How heavy- and light-chain mutations play out on a helical face of a UPF0029 domain protein

The surface in question is mostly helix. One stretch of the target offers Lys24, Gln25, Tyr28, Arg31, Val32, Lys35 and Cys36, and a second offers Glu59, Val60, Glu61, Ser62, Leu64, Ser65 and Arg66. Asp22, Arg48 and the tail residues Ala68 and Leu69 sit at the edges. So the binder faces greasy patches ringed by charges of both signs. The target is a UPF0029 domain-containing protein from Methylotenera sp., and the binder is an antibody Fv.

Target: MALDAAKIGDFVEMQTVQLTIDYKQMDYLTRVLAKCNGTIVDKAFKERIDLLVTLPANEVESFLSRFAL

Starting binder, heavy then light: VH: QVHLVQSGSELKKPGASVKVSCKASGYTFTSNNTKWVRQAPGQGLEWMGWIDAKLDDEAYAQGFTGRFVFSLDTSVDTAFLEISSLKTEDTGIYYCATFIVKPGPGPSGRKYLGVVWGRGTLVTVSS VL: QSVLTQPPSASGTPGQSVNISCSGSSSIIRDNDVYWYQQLPGTAPKLLIYRNNKRASGVPDRFSGSKSDTSASLAISGLRSEDEADYYCATLDYDEGRALFGGGTKLTVL

In silico complex, binder last:
């Protein structure tokens, strides 16, 4: 569903990013991702957490600067 | 193109205060956080913490939760470090830094983490 | 003293390889990402390695990082005179609200 970033016929380009974090980073990631207008698409709980997130393409570098590639 | 320009050297007496500035250019200041690092003369690096305009939040490393205050003025893209009740052991170089995502060398299109540092601000605290 | 322990010095000759170690408890090394910084004399630090083994932007592949439960290592192959610098390992410890640097290693290229 197009959100408040677009009018009918306009779309925000979304990008999917995969990353791996420590369990203690989950709350911080959730806060950062929300501020980047992104959501968690999938997660796998192993020794660390493998995440698949989706967010606007123009927010990806800002997001990654806080979590390293 | 990304630059962090820090304020000039400061000479202070114990008990005074100092405010170091770190002006950002070449990136969207509110998109990245600002990190602070101290280096005493002839010594190693110490993490002090970070401040983040996007999160409206900051964190201080252990040992920096008292007299050290981070702040921002987003109207002039500037981060500040204020140190109150200065002690002689506060003498050192204070760096600001920010993490930046950049394209890697070559045609791969792969992105890499980089960091931009200010040149540092020397604060000398002496009787 | 630093919670992350590095040898105070290391040396090598041009063309050789060197490893710089960074030791700590498993709650520090195993449980957090390790970073490596280079500091040339009179300059600000430069990020070399992040997340244990990933090279930062513009860092040549002769620099590499690795770690085990209680130790991290920065390897520099094909040493050059411009590699003479101080090297710091670092971790972020979000559980305890701390970020840490090692004490630093002065590398001399002879």
């Amino acid at each position: 569903m197009a959100l408040d970033a677009a009018k009918i016929g306009d779309f925000v380009e979304m990008q999917t990013v995969q990353l791996t974090i420590d369990y203690k980073q989950m709350d911080y990631l959730t806060r950062v991702l929300a501020k980047c207008n992104g959501t968690i698409v999938d997660k796998a709980f192993k020794e660390r957490i493998d995440l698949l997130v989706t967010l606007p393409a123009n927010e990806v570098e800002s997001f990654l600067s806080r979590f390293a590639l | 193109q990304v630059h962090l320009v820090q304020s000039g050297s400061e000479l202070k007496k114990p008990g005074a205060s100092v405010k170091v500035s770190c002006k950002a250019s070449g990136y969207t200041f509110t998109s990245n956080n600002t990190k602070w690092v101290r280096q005493a003369p002839g010594q190693g690096l110490e993490w002090m913490g970070w401040i983040d305009a996007k999160l409206d939040d900051e964190a201080y490393a252990q040992g920096f939760t008292g007299r050290f205050v981070f702040s921002l003025d987003t109207s002039v893209d500037t981060a500040f470090l204020e140190i109150s009740s200065l002690k002689t052991e506060d003498t050192g170089i204070y760096y600001c830094a920010t993490f930046i995502v950049k394209p890697g060398p070559g045609p791969s299109g792969r992105k890499y983490l980089g960091v931009v540092w200010g040149r540092g601000t020397l604060v000398t605290v002496s009787s | 003293q630093s919670v992350l322990t590095q040898p105070p010095s290391a040396s090598g000759t041009p063309g050789q390889s060197v490893n710089i170690s960074c030791s700590g408890s498993s709650s520090i090394i195993r449980d957090n990402d390790v970073y490596w910084y280079q500091q040339l004399p009179g300059t600000a630090p430069k990020l070399l390695i992040y997340r244990n083994n990933k090279r930062a932007s513009g860092v040549p592949d002769r620099f590499s990082g690795s770690k085990s439960d209680t130790s991290a290592s920065l390897a520099i192959s094909g040493l050059r005179s411009e590699d003479e610098a101080d090297y710091y390992c670092a971790t972020l410890d979000y559980d305890e609200g701390r970020a840490l640097f090692g004490g630093g290693t002065k590398l001399t290229v002879l």

Numbering runs straight along each chain, so it won't match the usual antibody schemes. The structures are predicted, and the calls of tighter or looser binding are computed from those models' interfaces; nothing here is measured, and whether any of these designs really binds is unknown.

In the starting model, heavy Asp52, Lys54, Leu55 and Asp57 (all CDR-H2) meet Arg66, Glu59, the Tyr28/Val32/Lys35 patch and Arg31. The light chain's acids sit near Lys24 and Arg48. Each mutant below is built on the working design of the moment.

The first mutant is heavy Leu55→Tyr/light Tyr50→Ala/light Lys54→Arg. Compared with the working design, it is predicted to produce much looser binding, so the start stays. Heavy Leu55 packs on target Tyr28, Val32 and Lys35, while light Tyr50 packs on Ala68 and Leu69; light Lys54 has little contact. The mutant's model settles on no trustworthy placement, so there are no new contacts to compare. A plausible reason is that Tyr is bulkier and more polar than the Leu this patch holds, and Ala50 gives up an aromatic ring as well.

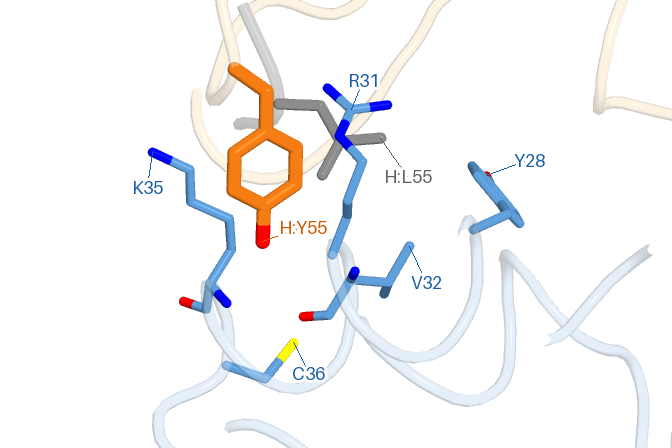
Heavy Leu55→Tyr laid onto the earlier design's pose, near target Tyr28, Arg31, Val32, Lys35 and Cys36; old side chain gray, new one orange, target residues blue. Throughout, dashed lines are the polar contacts of just the one model drawn; some don't hold up in repeat predictions, and the text doesn't count them.

Next comes heavy Phe99→Leu/light Asp93→Ala. Predicted binding outlook: likely negative, by a plain margin, and the start remains the working design. Heavy Leu99, in CDR-H3, actually gains packing on target Ser65, Ala68 and Leu69, where Phe99 only grazes Ser65. Light Asp93, in CDR-L3, loses its salt bridge with Lys24, because Ala has no charge to offer. That loss may outweigh the new packing, though the two mutations aren't separated.

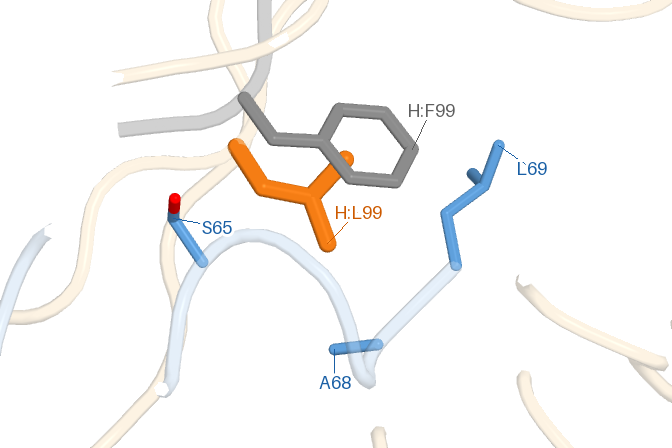
Heavy Phe99→Leu, with target Ser65, Ala68 and Leu69.

Now heavy Lys54→Trp/heavy Leu55→Glu/light Arg51→His. Bearing these substitutions, the binder is predicted to bind the target much less strongly, and the start is kept. Lys54 packs on target Lys35, Cys36 and Arg66 and pairs with Glu59; light Arg51 packs on Ala68 and Leu69 and hydrogen-bonds to the backbone of Thr20. The model gives no reliable replacement contacts. Trp54 can't form a salt bridge with Glu59, and Glu55 puts a charge where a greasy side chain sat, so both changes look costly on paper.

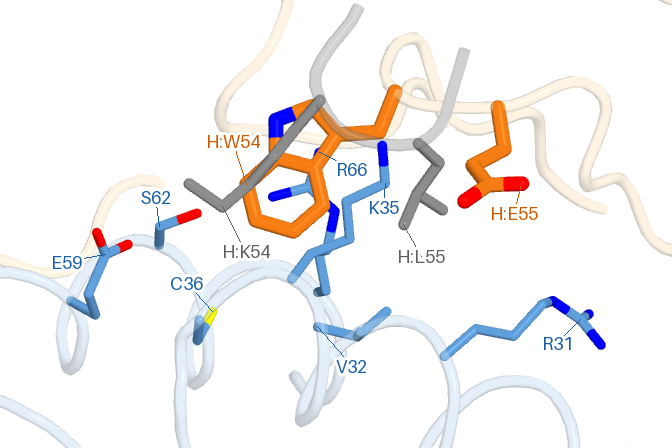
Heavy Lys54→Trp and Leu55→Glu, with target Arg31, Val32, Lys35, Cys36, Glu59, Ser62 and Arg66.

Then heavy Ser31→Asp/heavy Asn33→Pro/heavy Asp57→Glu. Against the working design, this mutant is predicted to produce tighter binding, a plain gain, and it becomes the new working design. Residue 31 (CDR-H1) keeps its backbone hydrogen bonds to target Ser62 and Arg66 and adds packing on Ser62, though Asp31 also sits near the like-charged Glu59. Pro33 packs on Arg66. In CDR-H2, Glu57 keeps the salt bridge with Arg31 and now packs on it too, which its longer acidic side chain may allow. The three arrive together, so none can claim the gain alone.

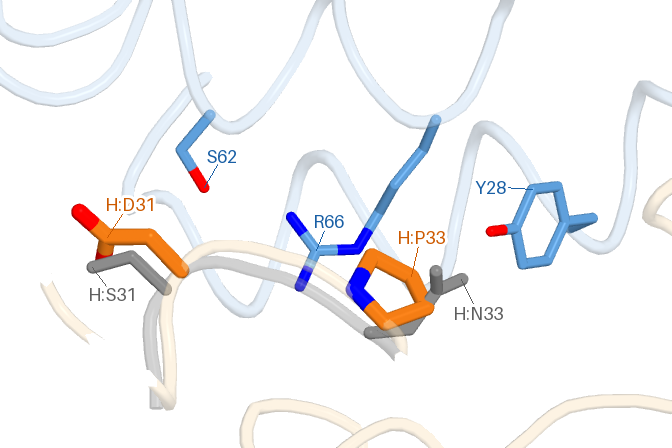
Heavy Ser31→Asp and Asn33→Pro, with target Tyr28, Ser62 and Arg66.

On that new base, try heavy Lys54→Tyr/light Asn32→Gln/light Tyr94→Gln. Predicted binding outlook: likely negative, and strongly so; the working design is unchanged. Before the change, Lys54 bridges to target Glu59, and light Tyr94 (CDR-L3) packs on Tyr28, Arg66 and Phe67. Light Asn32 has only marginal contact. Afterwards no placement is dependable. The inference is that neutral Tyr54 gives up the charge pairing, while Gln94 swaps an aromatic ring for a polar chain.

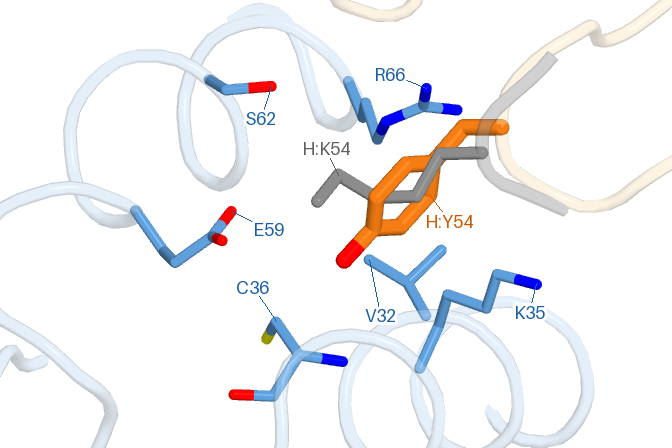
Heavy Lys54→Tyr, with target Val32, Lys35, Cys36, Glu59, Ser62 and Arg66.

Here's heavy Lys54→Gln/light Arg51→Ile. With this pair, the binder is predicted to bind the target far less strongly, and the working design stays put. Gln54 is polar but uncharged, so it can't replace the salt bridge with target Glu59. Light Arg51 (CDR-L2) packs on Ala68 and Leu69 and hydrogen-bonds to Leu69's backbone; Ile could pack but not make that bond. The new pose is too uncertain to say which loss matters more.

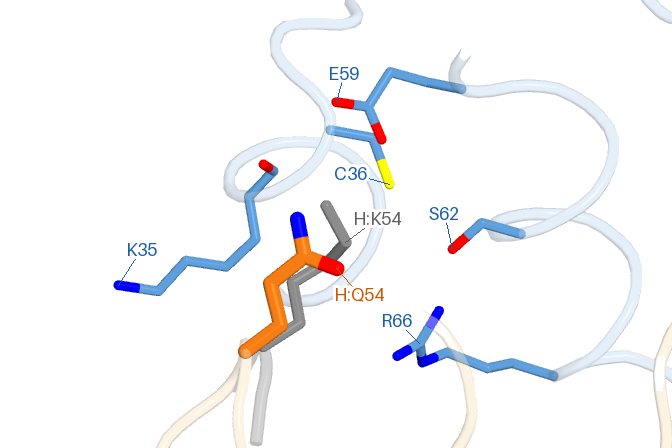
Heavy Lys54→Gln laid onto the earlier design's pose, with target Lys35, Cys36, Glu59, Ser62 and Arg66.

Heavy Asp52→Gly/light Asp95→Asn is next. Relative to the working design, it is expected to produce much looser binding, so nothing carries over. Heavy Asp52 makes a salt bridge with target Arg66, and light Asp95 packs on Lys24 and Gln25. Both mutations remove a negative charge beside a positive target residue, which is a likely reason for the drop. The mutant's own contacts can't be read with confidence.

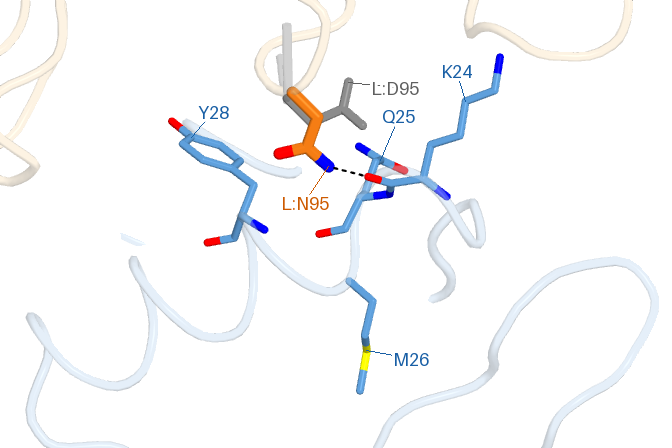
Light Asp95→Asn, with target Lys24, Gln25, Met26 and Tyr28.

Consider heavy Val101→Trp/light Asp31→Ala. Predicted binding outlook: likely neutral, and the working design is retained. Val101 (CDR-H3) packs on target Glu61, Leu64, Ser65 and Leu69; Trp101 keeps only Glu61 and Leu64. Light Ala31 (CDR-L1) gains a backbone hydrogen bond to Arg48. The whole pose shifts, with heavy Trp47 now packing on Leu69 while light Arg51 loses its contacts there. Gains and losses may roughly cancel.

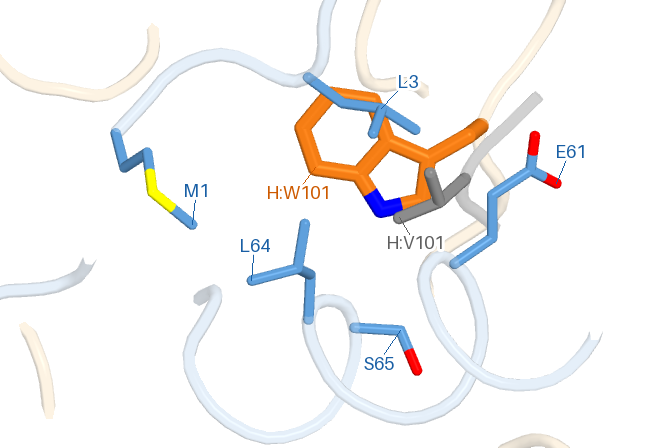
Heavy Val101→Trp, the old binder laid onto the new pose, with target Met1, Leu3, Glu61, Leu64 and Ser65.

Another mutant at the greasy patch is heavy Leu55→Phe/heavy Phe99→His/light Arg30→Asn. Bearing these, the binder is predicted to bind the target much less strongly, and the working design holds. Phe is as greasy as Leu, so polarity can't be the objection at 55; its larger size may be, against target Tyr28, Val32 and Lys35. Heavy Phe99 touches Ser65 only lightly and light Arg30 has no steady contact. With no convincing pose for the mutant, the size argument stays tentative.

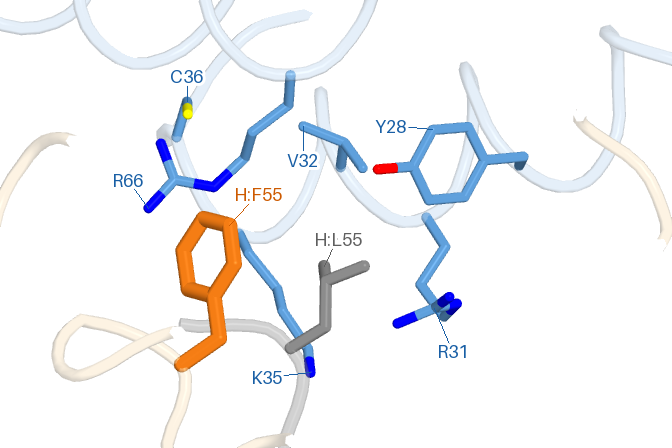
Heavy Leu55→Phe, with target Tyr28, Arg31, Val32, Lys35, Cys36 and Arg66.

Heavy Lys54→Arg/heavy Leu55→Pro, compared with the working design, is predicted to produce far looser binding, so it isn't adopted. This one does have readable contacts. Arg54 keeps the salt bridge with target Glu59 and adds hydrogen bonds to Ser62 and Arg66, but sits close to the like-charged Arg66. Pro55 still packs on Tyr28, Val32 and Lys35. The pose shifts, and salt bridges from heavy Lys111 to Glu61 and from light Asp33 to Arg48 disappear. Those losses may contribute, but the local contacts alone don't explain so large a drop.

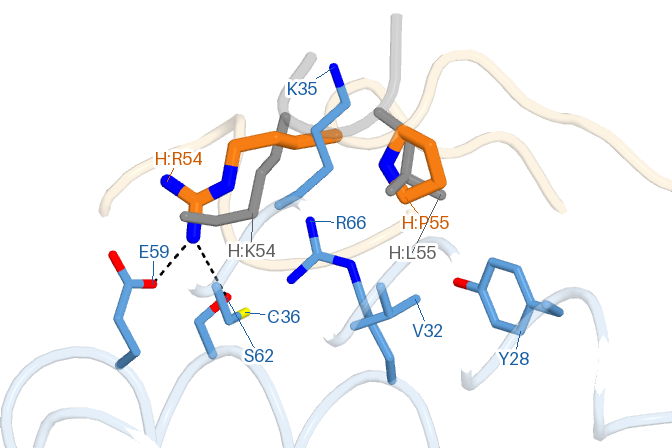
Heavy Lys54→Arg and Leu55→Pro, with target Tyr28, Val32, Lys35, Cys36, Glu59, Ser62 and Arg66.

Now heavy Asp31→Trp/heavy Glu57→Tyr. Predicted binding outlook: likely negative, by a wide margin, with the working design unchanged. Asp31 packs on target Ser62 and makes backbone hydrogen bonds to Ser62 and Arg66, while Glu57 pairs with Arg31. Tyr57 has no negative charge for that pairing, which is the clearest likely cost. Trp31 is also much larger than Asp, but the model can't place either new residue reliably.

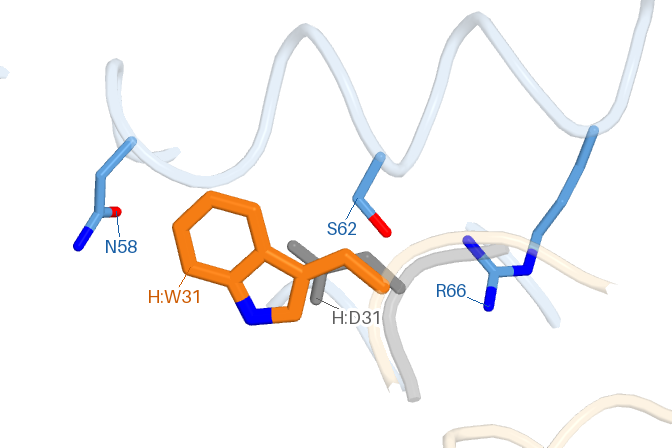
Heavy Asp31→Trp, with target Asn58, Ser62 and Arg66.

A gentler-looking pair in CDR-H1 is heavy Asp31→Thr/heavy Pro33→Thr. With both in place, the binder is predicted to bind the target with about the same strength, and the working design stays. Thr31 keeps the backbone hydrogen bonds to target Ser62 and Arg66, loses the packing on Ser62, and no longer places a negative charge near Glu59. Thr33 has weaker contact with Arg66 than Pro33. The surviving backbone bonds may be why so little changes.

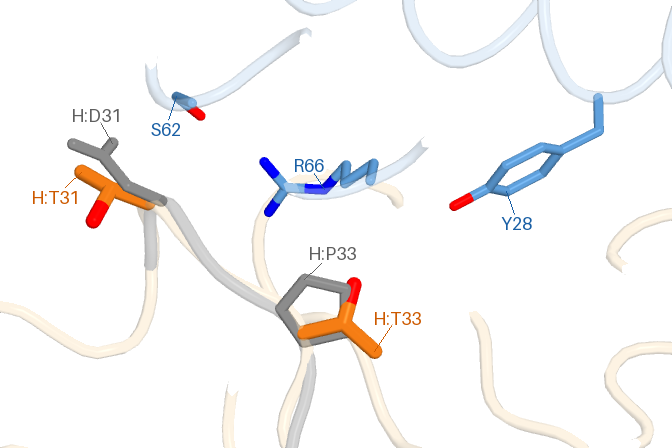
Heavy Asp31→Thr and Pro33→Thr, with target Tyr28, Ser62 and Arg66.

Next up, heavy Asp52→Glu/light Asn32→Gln/light Asp33→Leu. Set against the working design, it is predicted to produce much looser binding, and it goes no further. Light Asp33 holds a salt bridge with target Arg48 that uncharged Leu can't make. Heavy Glu52 keeps the negative charge opposite Arg66 but is longer, so charge alone may not be enough there. No confident new contacts exist to split the blame.

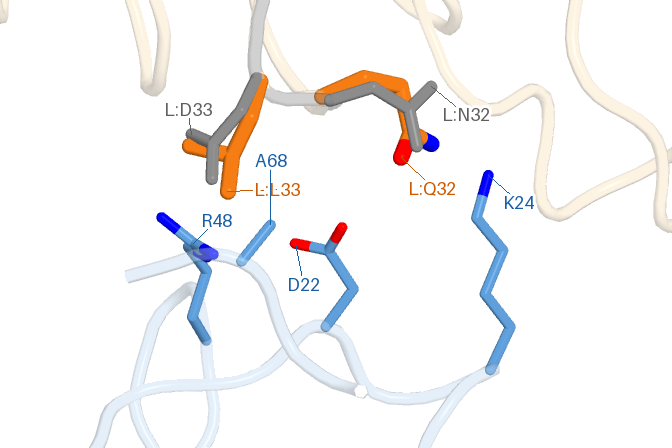
Light Asp33→Leu and Asn32→Gln laid onto the earlier design's pose, with target Asp22, Lys24, Arg48 and Ala68.

Heavy Pro33→Asn/light Tyr94→Phe follows. Predicted binding outlook: likely negative, by a plain margin; the working design remains. Asn33 loses the packing on target Arg66. Phe94 leaves Tyr28, Arg66 and Phe67 and finds no steady partner. Heavy Thr30 gains a backbone hydrogen bond to Arg66 and heavy Asn32 packs on Ser65, apparently without making up for the lost packing.

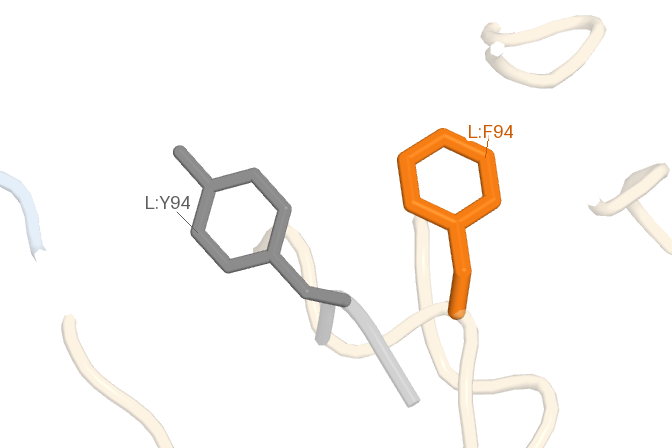
Light Tyr94→Phe, the old binder laid onto the new pose; no target residue is close enough to be drawn.

The same light-chain mutation returns in light Tyr35→Trp/light Tyr50→Lys/light Tyr94→Phe. Bearing this trio, the binder is predicted to bind the target far less strongly, so the working design stands. Trp35 packs on target Ala68 and adds Leu69, and Phe94 packs on Gln25. Lys50 loses Tyr50's contact with Leu69, perhaps because a charged chain suits that greasy residue poorly. The pose also shifts, and heavy Val101 drops its packing on Leu64 and Ser65.

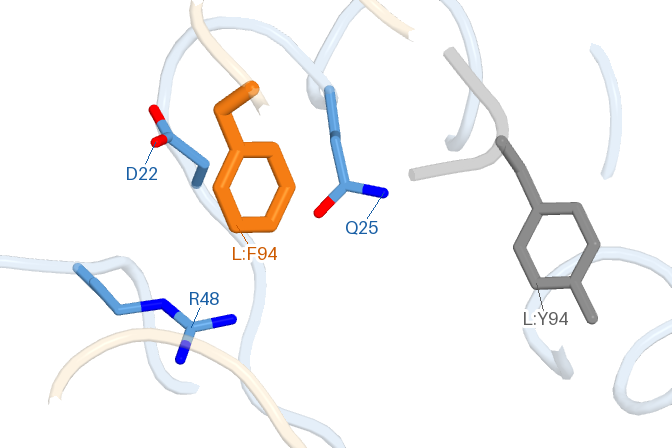
Light Tyr94→Phe, the old binder laid onto the new pose, with target Asp22, Gln25 and Arg48.

Heavy Leu55→Tyr/heavy Lys102→Gln/light Arg51→Tyr brings Tyr55 back in different company. Versus the working design, it is predicted to produce much looser binding, and it is dropped. Leu55's packing on target Tyr28, Val32 and Lys35 is again put at risk by a larger, more polar side chain. Light Tyr51 also lacks the charge of Arg51, which contacts Ala68 and Leu69, while heavy Lys102 only skims Glu61. The pose is unreliable, so the cause stays open.

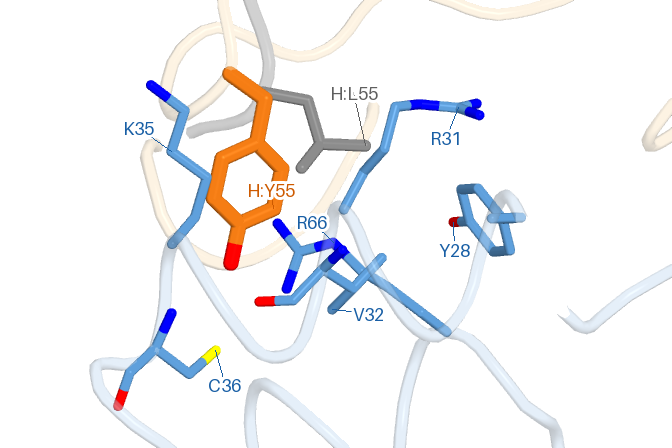
Heavy Leu55→Tyr laid onto the earlier design's pose, with target Tyr28, Arg31, Val32, Lys35, Cys36 and Arg66.

Heavy Asn32→Tyr/light Tyr94→Phe is next. Predicted binding outlook: likely positive, a plain gain, and this mutant becomes the working design. In CDR-H1, Asn32's hydrogen bond to target Ser65 gives way to Tyr32 packing on Ser62 and Ser65. Phe94 moves from Tyr28, Arg66 and Phe67 to Gln25, and heavy Phe99 now packs on Ala68. The broader aromatic surface of Tyr32 may help, but it isn't tested without Phe94.

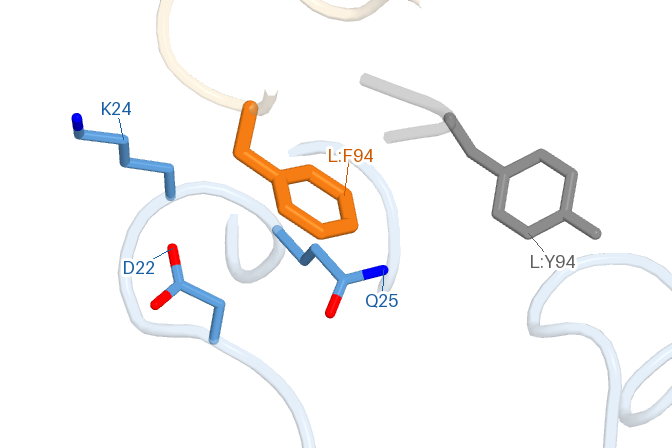
Light Tyr94→Phe, the old binder laid onto the new pose, with target Asp22, Lys24 and Gln25.

Finally, heavy Pro103→Val/heavy Lys111→Tyr, both in CDR-H3. Bearing them, the binder is predicted to bind the target with essentially unchanged strength, so the working design is kept. Val103 gains a backbone hydrogen bond to target Glu61, and Tyr111 packs on Leu64 just as Lys111 does. Heavy Lys102 picks up a salt bridge with Glu61, while Val101 loses its packing there. Trading like for like may explain the flat result.

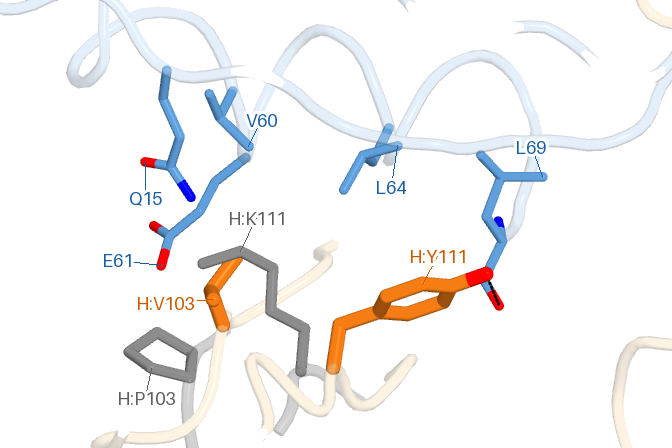
Heavy Lys111→Tyr and Pro103→Val, with target Gln15, Val60, Glu61, Leu64 and Leu69.

The best design overall is therefore the one with heavy Asp31, Tyr32, Pro33 and Glu57 and light Phe94. It is predicted to bind far more strongly than the start, with moderate confidence in its modelled interface.

Final binder, heavy then light: VH: QVHLVQSGSELKKPGASVKVSCKASGYTFTDYPTKWVRQAPGQGLEWMGWIDAKLDEEAYAQGFTGRFVFSLDTSVDTAFLEISSLKTEDTGIYYCATFIVKPGPGPSGRKYLGVVWGRGTLVTVSS VL: QSVLTQPPSASGTPGQSVNISCSGSSSIIRDNDVYWYQQLPGTAPKLLIYRNNKRASGVPDRFSGSKSDTSASLAISGLRSEDEADYYCATLDFDEGRALFGGGTKLTVL

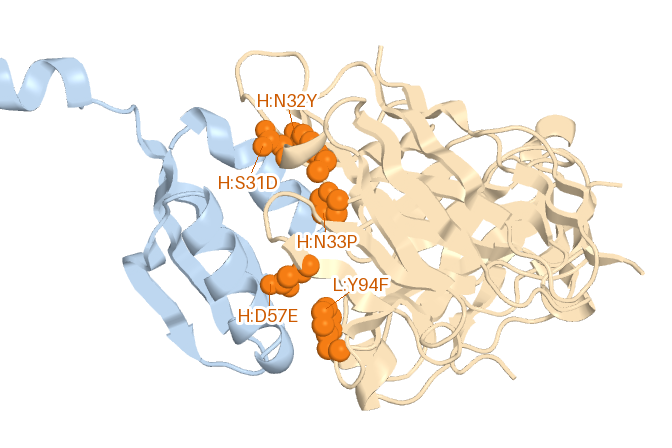
The whole final complex, target pale blue and binder pale orange, with the side chains that differ from the start as orange spheres.

So what does this target want? The predictions favor a CDR-H2 that reads the charges and the greasy patch together. Keep heavy Leu55 on Tyr28, Val32 and Lys35: Tyr, Glu, Phe and Pro all come out far worse, though always alongside other mutations. Keep heavy Lys54 for Glu59; Trp, Tyr, Gln and even Arg fare badly, again never alone. Heavy Asp52 suits Arg66, and neither Gly nor the longer Glu does well in its place. At heavy 57 an acid suits Arg31; Glu is in a winning combination, Tyr in a losing one.

CDR-H1 is more forgiving. Asp31 with Pro33 and Thr31 with Thr33 are predicted to perform alike, but Trp31 appears in a large loss. Tyr32 looks promising against Ser62 and Ser65. CDR-H3 wants packing near Leu64 and the tail, and tolerates some variation at 101, 103 and 111.

On the light chain, the safer bet is to keep acids near Lys24 and Arg48, an aromatic at 50 by Leu69, and Arg51 by the tail. Phe94 depends on its company: it is in one gain and two losses. Above all, avoid stripping charges from salt bridges or putting charged or oversized side chains into the Leu55 patch, and treat every lesson drawn from combined mutations as provisional.